The starting design is an antibody Fv that sits against a largely helical surface of YddM, a putative HTH-type transcriptional regulator from Enterobacterales.

Target sequence: MRQFKISHPGEIIARDLEDLGVSGRRFALNIGVTPATVSRFLAGKTALTPTLAIRIAAALGSTPEFWLRLQSA

Starting design: VH: QVQLVQSGAEVKKPGASVKVSCKASGYTFTSYDMHWVRQAPGQGLEWMGYINPHTGRTKYHQNFKDRVTMTRDTSISTAYMELSRLRSDDTAVYYCARDYRKMWHSLIFAYWGQGTTVTVSS VL: DIVMSQSPSSLSASVGDRVTITCKSSQSIYNVYLEKEMLAWYQQKPGKSPKLLIYWASRRASGVPDRFSGSGSGTDFTLTISSLQPEDFATYYCQQSLSGATFGQGTKLEIK

In silico complex, binder last:
Amino acid sequence: MRQFKISHPGEIIARDLEDLGVSGRRFALNIGVTPATVSRFLAGKTALTPTLAIRIAAALGSTPEFWLRLQSA
Amino acid sequence: QVQLVQSGAEVKKPGASVKVSCKASGYTFTSYDMHWVRQAPGQGLEWMGYINPHTGRTKYHQNFKDRVTMTRDTSISTAYMELSRLRSDDTAVYYCARDYRKMWHSLIFAYWGQGTTVTVSS
Amino acid sequence: DIVMSQSPSSLSASVGDRVTITCKSSQSIYNVYLEKEMLAWYQQKPGKSPKLLIYWASRRASGVPDRFSGSGSGTDFTLTISSLQPEDFATYYCQQSLSGATFGQGTKLEIK
């Protein structure tokens, strides 16, 4: 159980994808980015870029600014 | 456990405004969107809009856009819905409902307040 | 708005009966990003708040008995109660979540 810690945005989205039953690769194709880009992000190996934030927000219905601010914290 | 407790019943005249409160407990208030849904007597459910409690950002259904204001006070974990220029057909039970999913607009309403009856009559 | 139409408007049934309620949307409610049919079902008893039963067309919410099941795709969706219990007499609403939230007009399930 995570307590009092801010999750990396990739970790949050990875959990959501698992619950949806959608692989990172299929999600990448669905939002129009390369699977490698999404894979590294979900693994926490790369930071969220503004371009990726826009695509994620469109899929989940949030704003790109929300995801970028979560990462900087 | 998640609990949403709303303010009490209101009786208003046409042209007035009403502000309904929804106090949240049992979860991190800022992590989930708060929605407002109303139900006129003997009628179905009508979604009015939402607020993101973290950012304060709102989105309103077109039917309410000109008359509704949704706000929140994060220090007391409370959301508010204010409806202005009330008409008799605004008579309804007003519910707050928390979005099911953390940090995105799933529009799945797993947790509901008890409802606030607003009666608008001359 | 995406219009949600339920059928029937009301229904009389006995304890133990199998009941089917349908819901049709005015356009597809399939979310291509999430690969899910964006449909939920709610139960509401008089004087009470709605209770979530089913989301994503077929996934039961936590604590909802196995006798409730949902199915469908595109524009056509079904809620099935396999063996009615006394506590199941209520009004049932479908709801789309692809574009805002729109509810069906409700189906009142009454004891025969």

Binder residues carry H: or L: for the heavy or light chain, and target residues have no prefix. Numbering runs sequentially along each chain. All structures and outcomes here are computed predictions, not measurements.

In CDR-H3, H:R101 forms salt bridges with D16 and D19, H:M103 lies against I12, F66 and L70, and H:W104 and H:H105 cover the stretch from L60 to S62. CDR-L1 meets L20, V22, R26, N30, I31 and A59, while L:W56 and L:R59 of CDR-L2 gather around D19.

## Heavy position 33

H:D33, in CDR-H1, makes no steady contact with the target. What does H:D33->Y do?

The variant is a poorer predicted binder than the start, which remains the working design. It cannot be placed confidently on the target, and no lost contact explains the result.

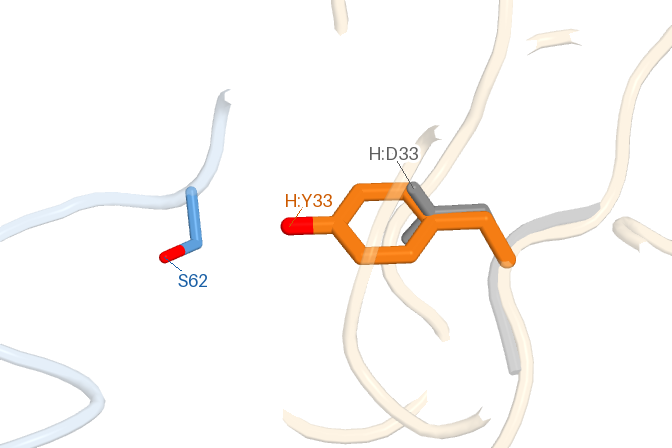
H:D33->Y is laid onto the earlier design's pose near S62, with the old side chain gray, the new one orange and the target blue. The close-ups each come from a single predicted structure, whose polar contacts are dashed; the text counts only contacts that most of the models share.

## Heavy position 104

H:W104 hydrogen-bonds to D16 and rests against L60. How does H:W104->S fare?

It underperforms in silico and is set aside. With no reliable pose, the reason is an inference: in this version of the loop, serine may not make up for the indole's contacts.

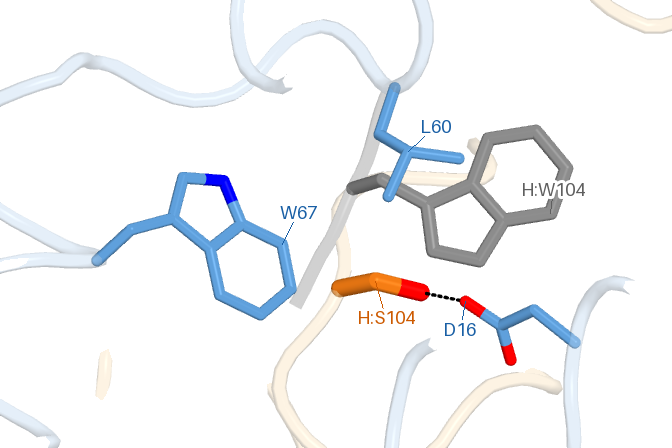
H:W104->S is shown with target residues D16, L60 and W67.

## Heavy position 101

H:R101 pairs with the carboxylates of D16 and D19 and also lies against D19. What follows from H:R101->N?

The mutation is predicted to be deleterious and is dropped. The binding geometry is uncertain, but a short, neutral amide cannot form salt bridges and probably suits this acidic patch less well.

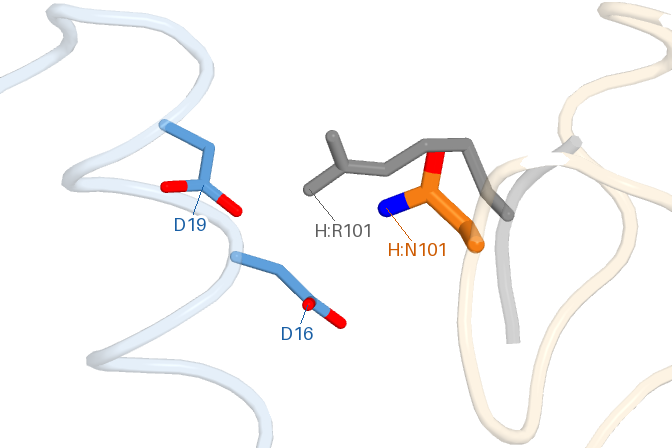
H:R101->N appears beside target residues D16 and D19.

## CDR-H3 and CDR-L1 together

H:R101 engages D16 and D19, H:M103 touches I12, F66 and L70, and L:L34 touches L20. What is the effect of H:R101->H/H:M103->S/L:L34->W?

The calculation disfavors the combination, so the working design stays. No dependable pose emerges. Lost charge, lost hydrophobic surface and added bulk are all plausible causes, and this variant cannot separate them.

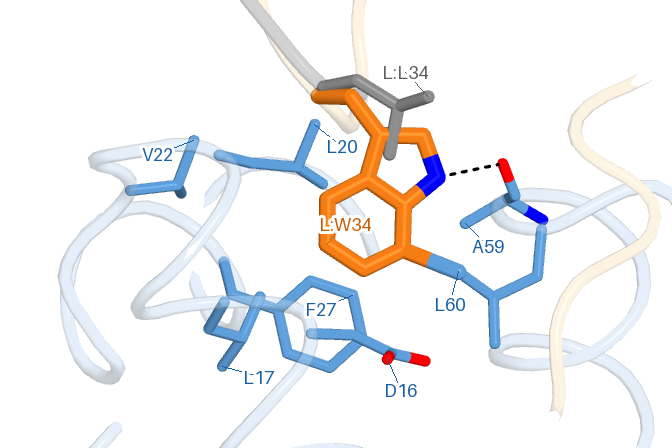
L:L34->W is drawn among target residues including L20, V22, F27 and L60.

## Light position 56

L:W56, in CDR-L2, lies against D19 and L20. How does L:W56->F compare?

Phenylalanine gives a poorer predicted binder, and tryptophan stays. The new contacts are unresolved, though the smaller ring may cover less of this target helix.

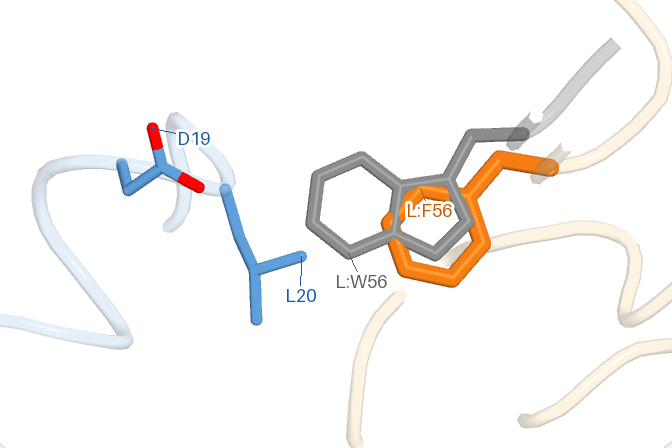
L:W56->F is shown with target residues D19 and L20.

## Light position 34

L:L34, in CDR-L1, makes a hydrophobic contact with L20. What happens with L:L34->Y alone?

This variant underperforms by a wide margin in silico and is discarded. Its placement is unreliable, but a long aromatic side chain with a polar tip may fit badly where leucine meets leucine.

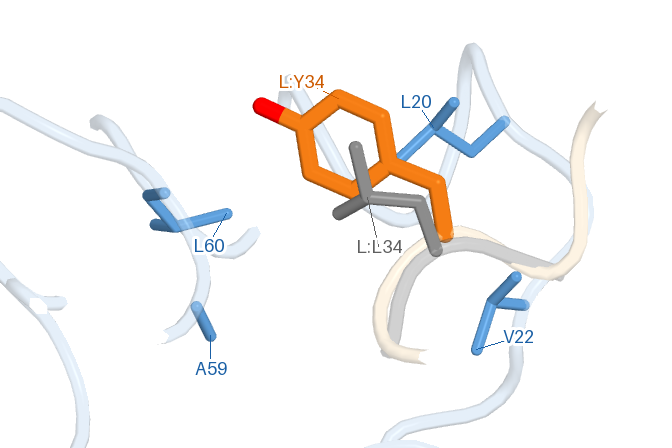
L:L34->Y appears with target residues L20, V22, A59 and L60.

## The CDR-H2 loop

H:H54 and H:T55 have no steady target contacts, and H:R57 only grazes T63. What does H:H54->Y/H:T55->D/H:R57->N do?

The result is a better predicted binder and becomes the working design. H:Y54 settles against F66 and L70, H:D55 brushes F66 and R69, and H:N57 still just reaches T63. The tyrosine plausibly extends coverage of the hydrophobic patch that H:M103 touches, but the gain belongs to the three mutations as a group.

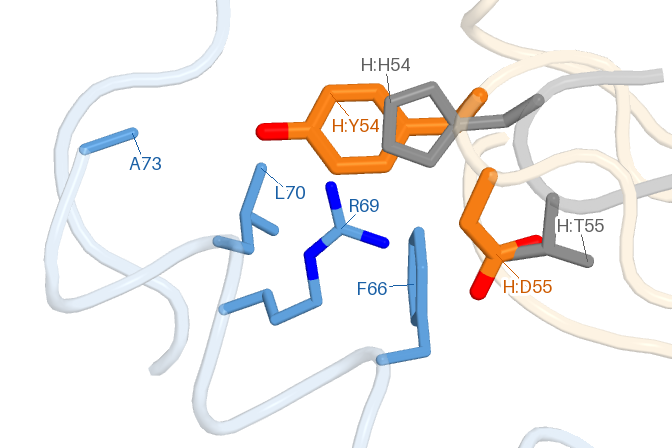
H:H54->Y/H:T55->D is shown with target residues F66, R69, L70 and A73.

## Heavy position 105

In the working design, H:H105 touches G61 and forms a backbone-to-backbone hydrogen bond with L60. How does H:H105->P fare?

Proline is favored by the calculation and is carried forward. The hydrogen bond disappears, as expected for a residue without a backbone NH, but H:P105 lies against G61 and S62, and neighboring H:W104 gains contact with W67. The ring may hold CDR-H3 in a shape that fits this target loop.

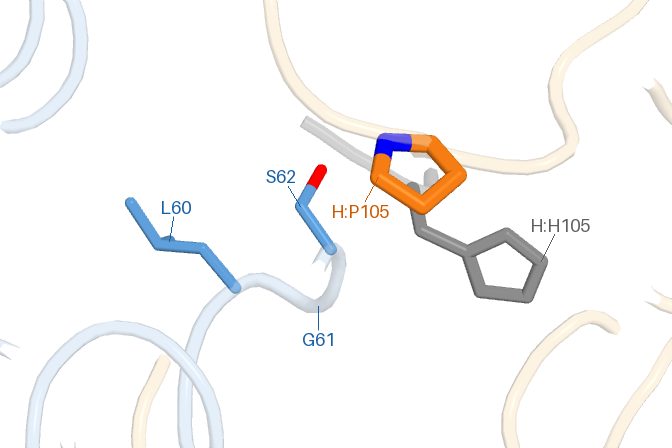
H:H105->P is drawn beside target residues L60, G61 and S62.

## Heavy position 104, beside proline

H:W104 now hydrogen-bonds to D16 and presses against D16, L60 and W67. What does H:W104->S do in this setting?

It is predicted to be strongly beneficial and joins the working design. H:S104 keeps only the W67 contact, and its neighbors change partners. H:R101 trades its salt bridges with D16 and D19 for a hydrogen bond to the L60 backbone, while H:Y100 gains a hydrogen bond to D19. H:K102 comes close to the like-charged R15, a possible cost.

Removing the indole may let the loop settle differently. Because the same mutation is disfavored in the starting design, its value appears to depend on the proline, the altered CDR-H2, or both.

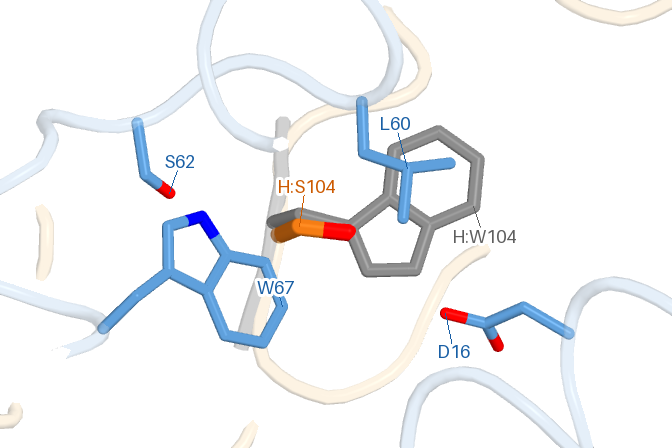
H:W104->S appears with target residues D16, L60, S62 and W67.

## Aspartate at heavy position 104

H:S104 sits against W67. What is the effect of H:S104->D?

The variant is a far poorer predicted binder, so serine stays. H:D104 still touches W67 but brings a negative charge close to D16, and H:R101 loses its hydrogen bond to the L60 backbone. Repulsion between the carboxylates probably disturbs the loop.

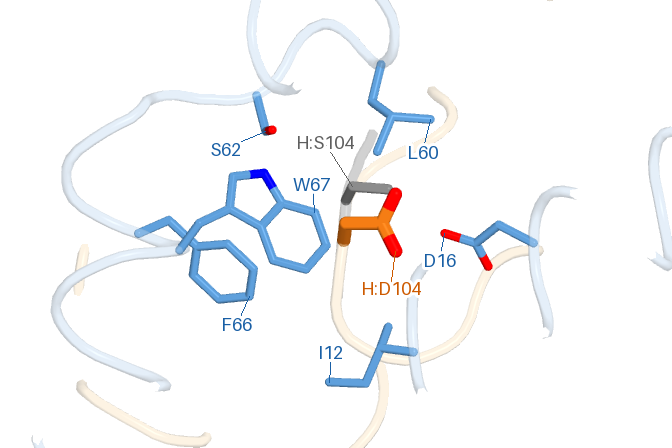
H:S104->D is shown among target residues I12, D16, L60, S62, F66 and W67.

## Aspartate at heavy position 101

H:R101 now lies along D16 and hydrogen-bonds to the L60 backbone. What follows from H:R101->D?

The calculation strongly disfavors it, and arginine is retained. There is no trustworthy pose to inspect. Aspartate cannot donate arginine's side-chain hydrogen bonds, however, and would probably be repelled by D16.

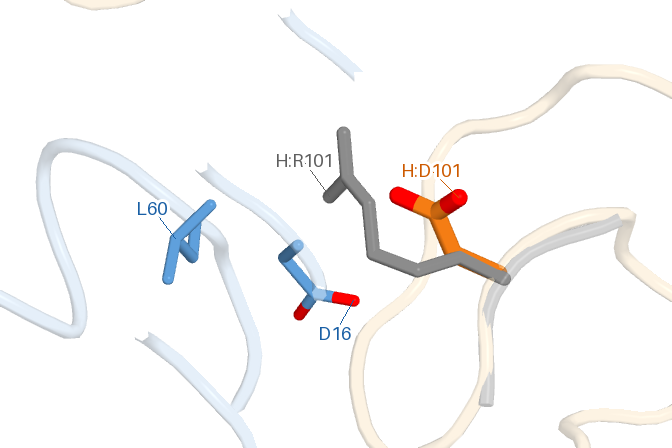
H:R101->D is laid onto the earlier design's pose beside target residues D16 and L60.

## Light position 99

L:S99, in CDR-L3, has no steady partner on the target. How does L:S99->N compare?

The mutation is predicted to be neutral, and the working design keeps serine. Asparagine finds no steady partner either, which suggests that this position lies outside the interface.

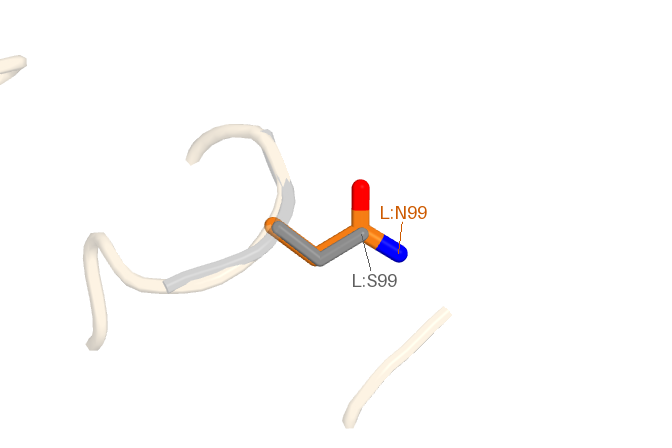
L:S99->N is shown with no target residue near enough to draw.

## Valine at heavy position 105

H:P105 rests against G61 and S62. What happens with H:P105->V?

Valine underperforms proline in silico and is not kept. It retains both contacts and restores the backbone hydrogen bond with L60. H:S104 gains a hydrogen bond to D16, the H:M103 backbone gains one to S62, and H:R101 exchanges its bond to the L60 backbone for a salt bridge with D16.

The added polar contacts do not explain the decline. Since both histidine and valine trail proline, backbone restraint may matter more here than extra hydrogen bonds.

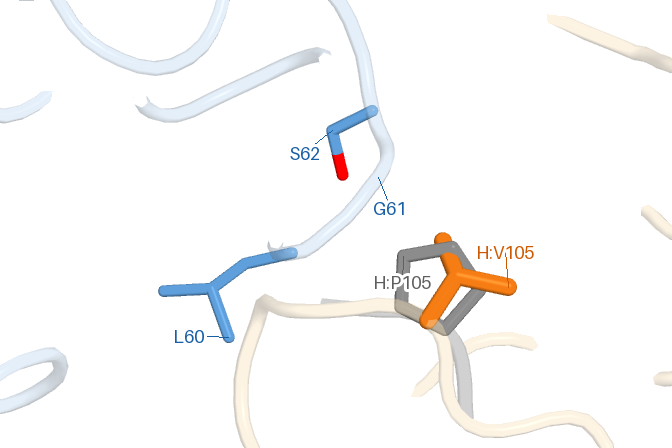
H:P105->V appears beside target residues L60, G61 and S62.

## Mutations across three loops

H:D55 grazes F66, and H:M103 touches I12, F66 and L70. L:Y33 lies against N30, I31, A58 and A59, with a hydrogen bond from its backbone to N30. How does H:D55->N/H:M103->I/L:Y33->F fare?

The set is predicted to be deleterious and is left out. H:N55 and L:F33 keep their predecessors' contacts. H:I103 holds I12 and F66 but swaps L70 for W67, and H:S104 gains a hydrogen bond to the L60 backbone. Branched isoleucine may fit less well than flexible methionine, but the lost charge or hydroxyl could equally be responsible.

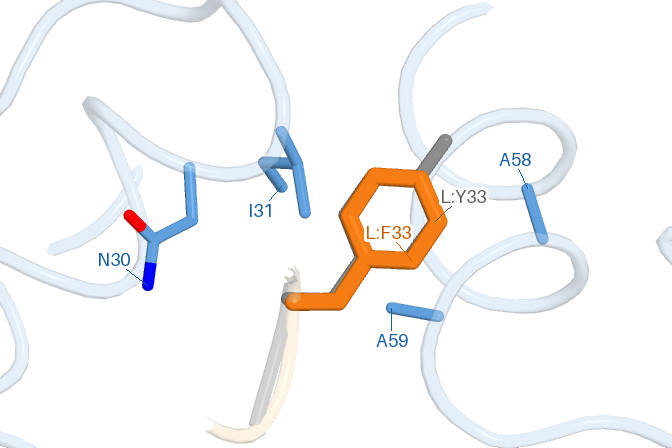
L:Y33->F is drawn with target residues N30, I31, A58 and A59.

## Light position 35

L:E35, in CDR-L1, forms a salt bridge with R26, hydrogen-bonds to N30 and touches V22. What does L:E35->Q do?

It gives a much poorer predicted binder, and glutamate stays. The variant's position on the target is uncertain. Because glutamine keeps nearly the same shape without the charge, loss of the salt bridge with R26 is the likely cause.

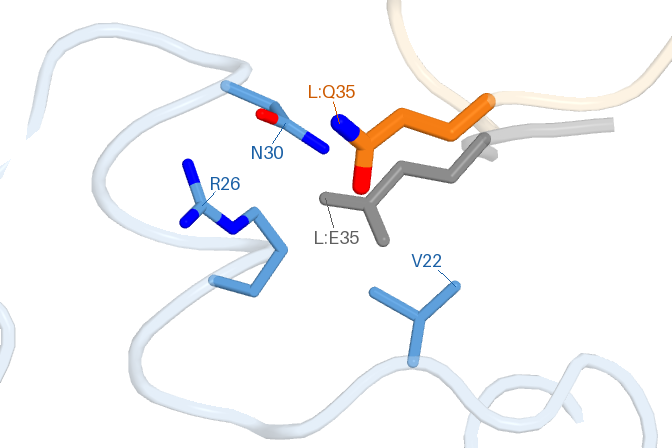
L:E35->Q is shown with target residues V22, R26 and N30.

## The resulting design

The best design in the series carries H:H54->Y/H:T55->D/H:R57->N/H:W104->S/H:H105->P with an unchanged light chain. It is a far better predicted binder than the start, and its interface is modelled with confidence.

Final design: VH: QVQLVQSGAEVKKPGASVKVSCKASGYTFTSYDMHWVRQAPGQGLEWMGYINPYDGNTKYHQNFKDRVTMTRDTSISTAYMELSRLRSDDTAVYYCARDYRKMSPSLIFAYWGQGTTVTVSS VL: DIVMSQSPSSLSASVGDRVTITCKSSQSIYNVYLEKEMLAWYQQKPGKSPKLLIYWASRRASGVPDRFSGSGSGTDFTLTISSLQPEDFATYYCQQSLSGATFGQGTKLEIK

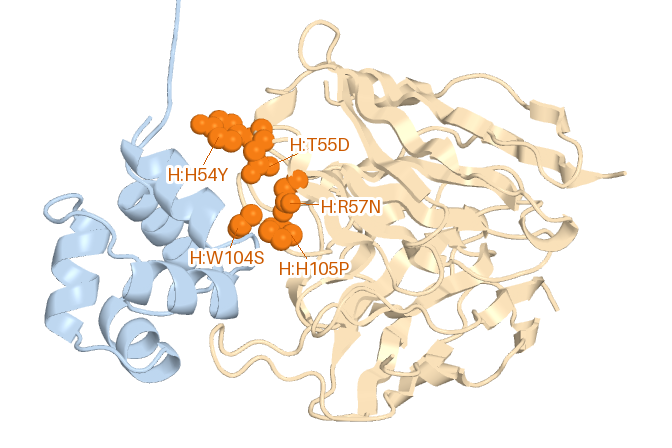
The whole final complex has the target in pale blue and the binder in pale orange, with side chains that differ from the start as orange spheres.

On the heavy chain, the predictions favor hydrophobic coverage of I12, F66 and L70, supplied by H:M103 and H:Y54, although neither position is varied alone. They favor proline at H:105 against G61 and S62 and, with that proline and the altered CDR-H2 in place, a small, uncharged serine at H:104 beside W67. Arginine is preferred at H:101, where it reaches D16 and the L60 backbone, while H:Y100 hydrogen-bonds to D19.

On the light chain, they favor a negative charge at L:35 facing R26, leucine at L:34 against L20, and the broad ring of tryptophan at L:56 over D19 and L20. L:V32, L:Y33, L:K36 and L:R59 complete this side of the modelled interface. The changes to avoid most, by these predictions, are an acidic side chain near D16 at H:101 or H:104, a bulky tyrosine at L:34, and removal of the charge at L:35.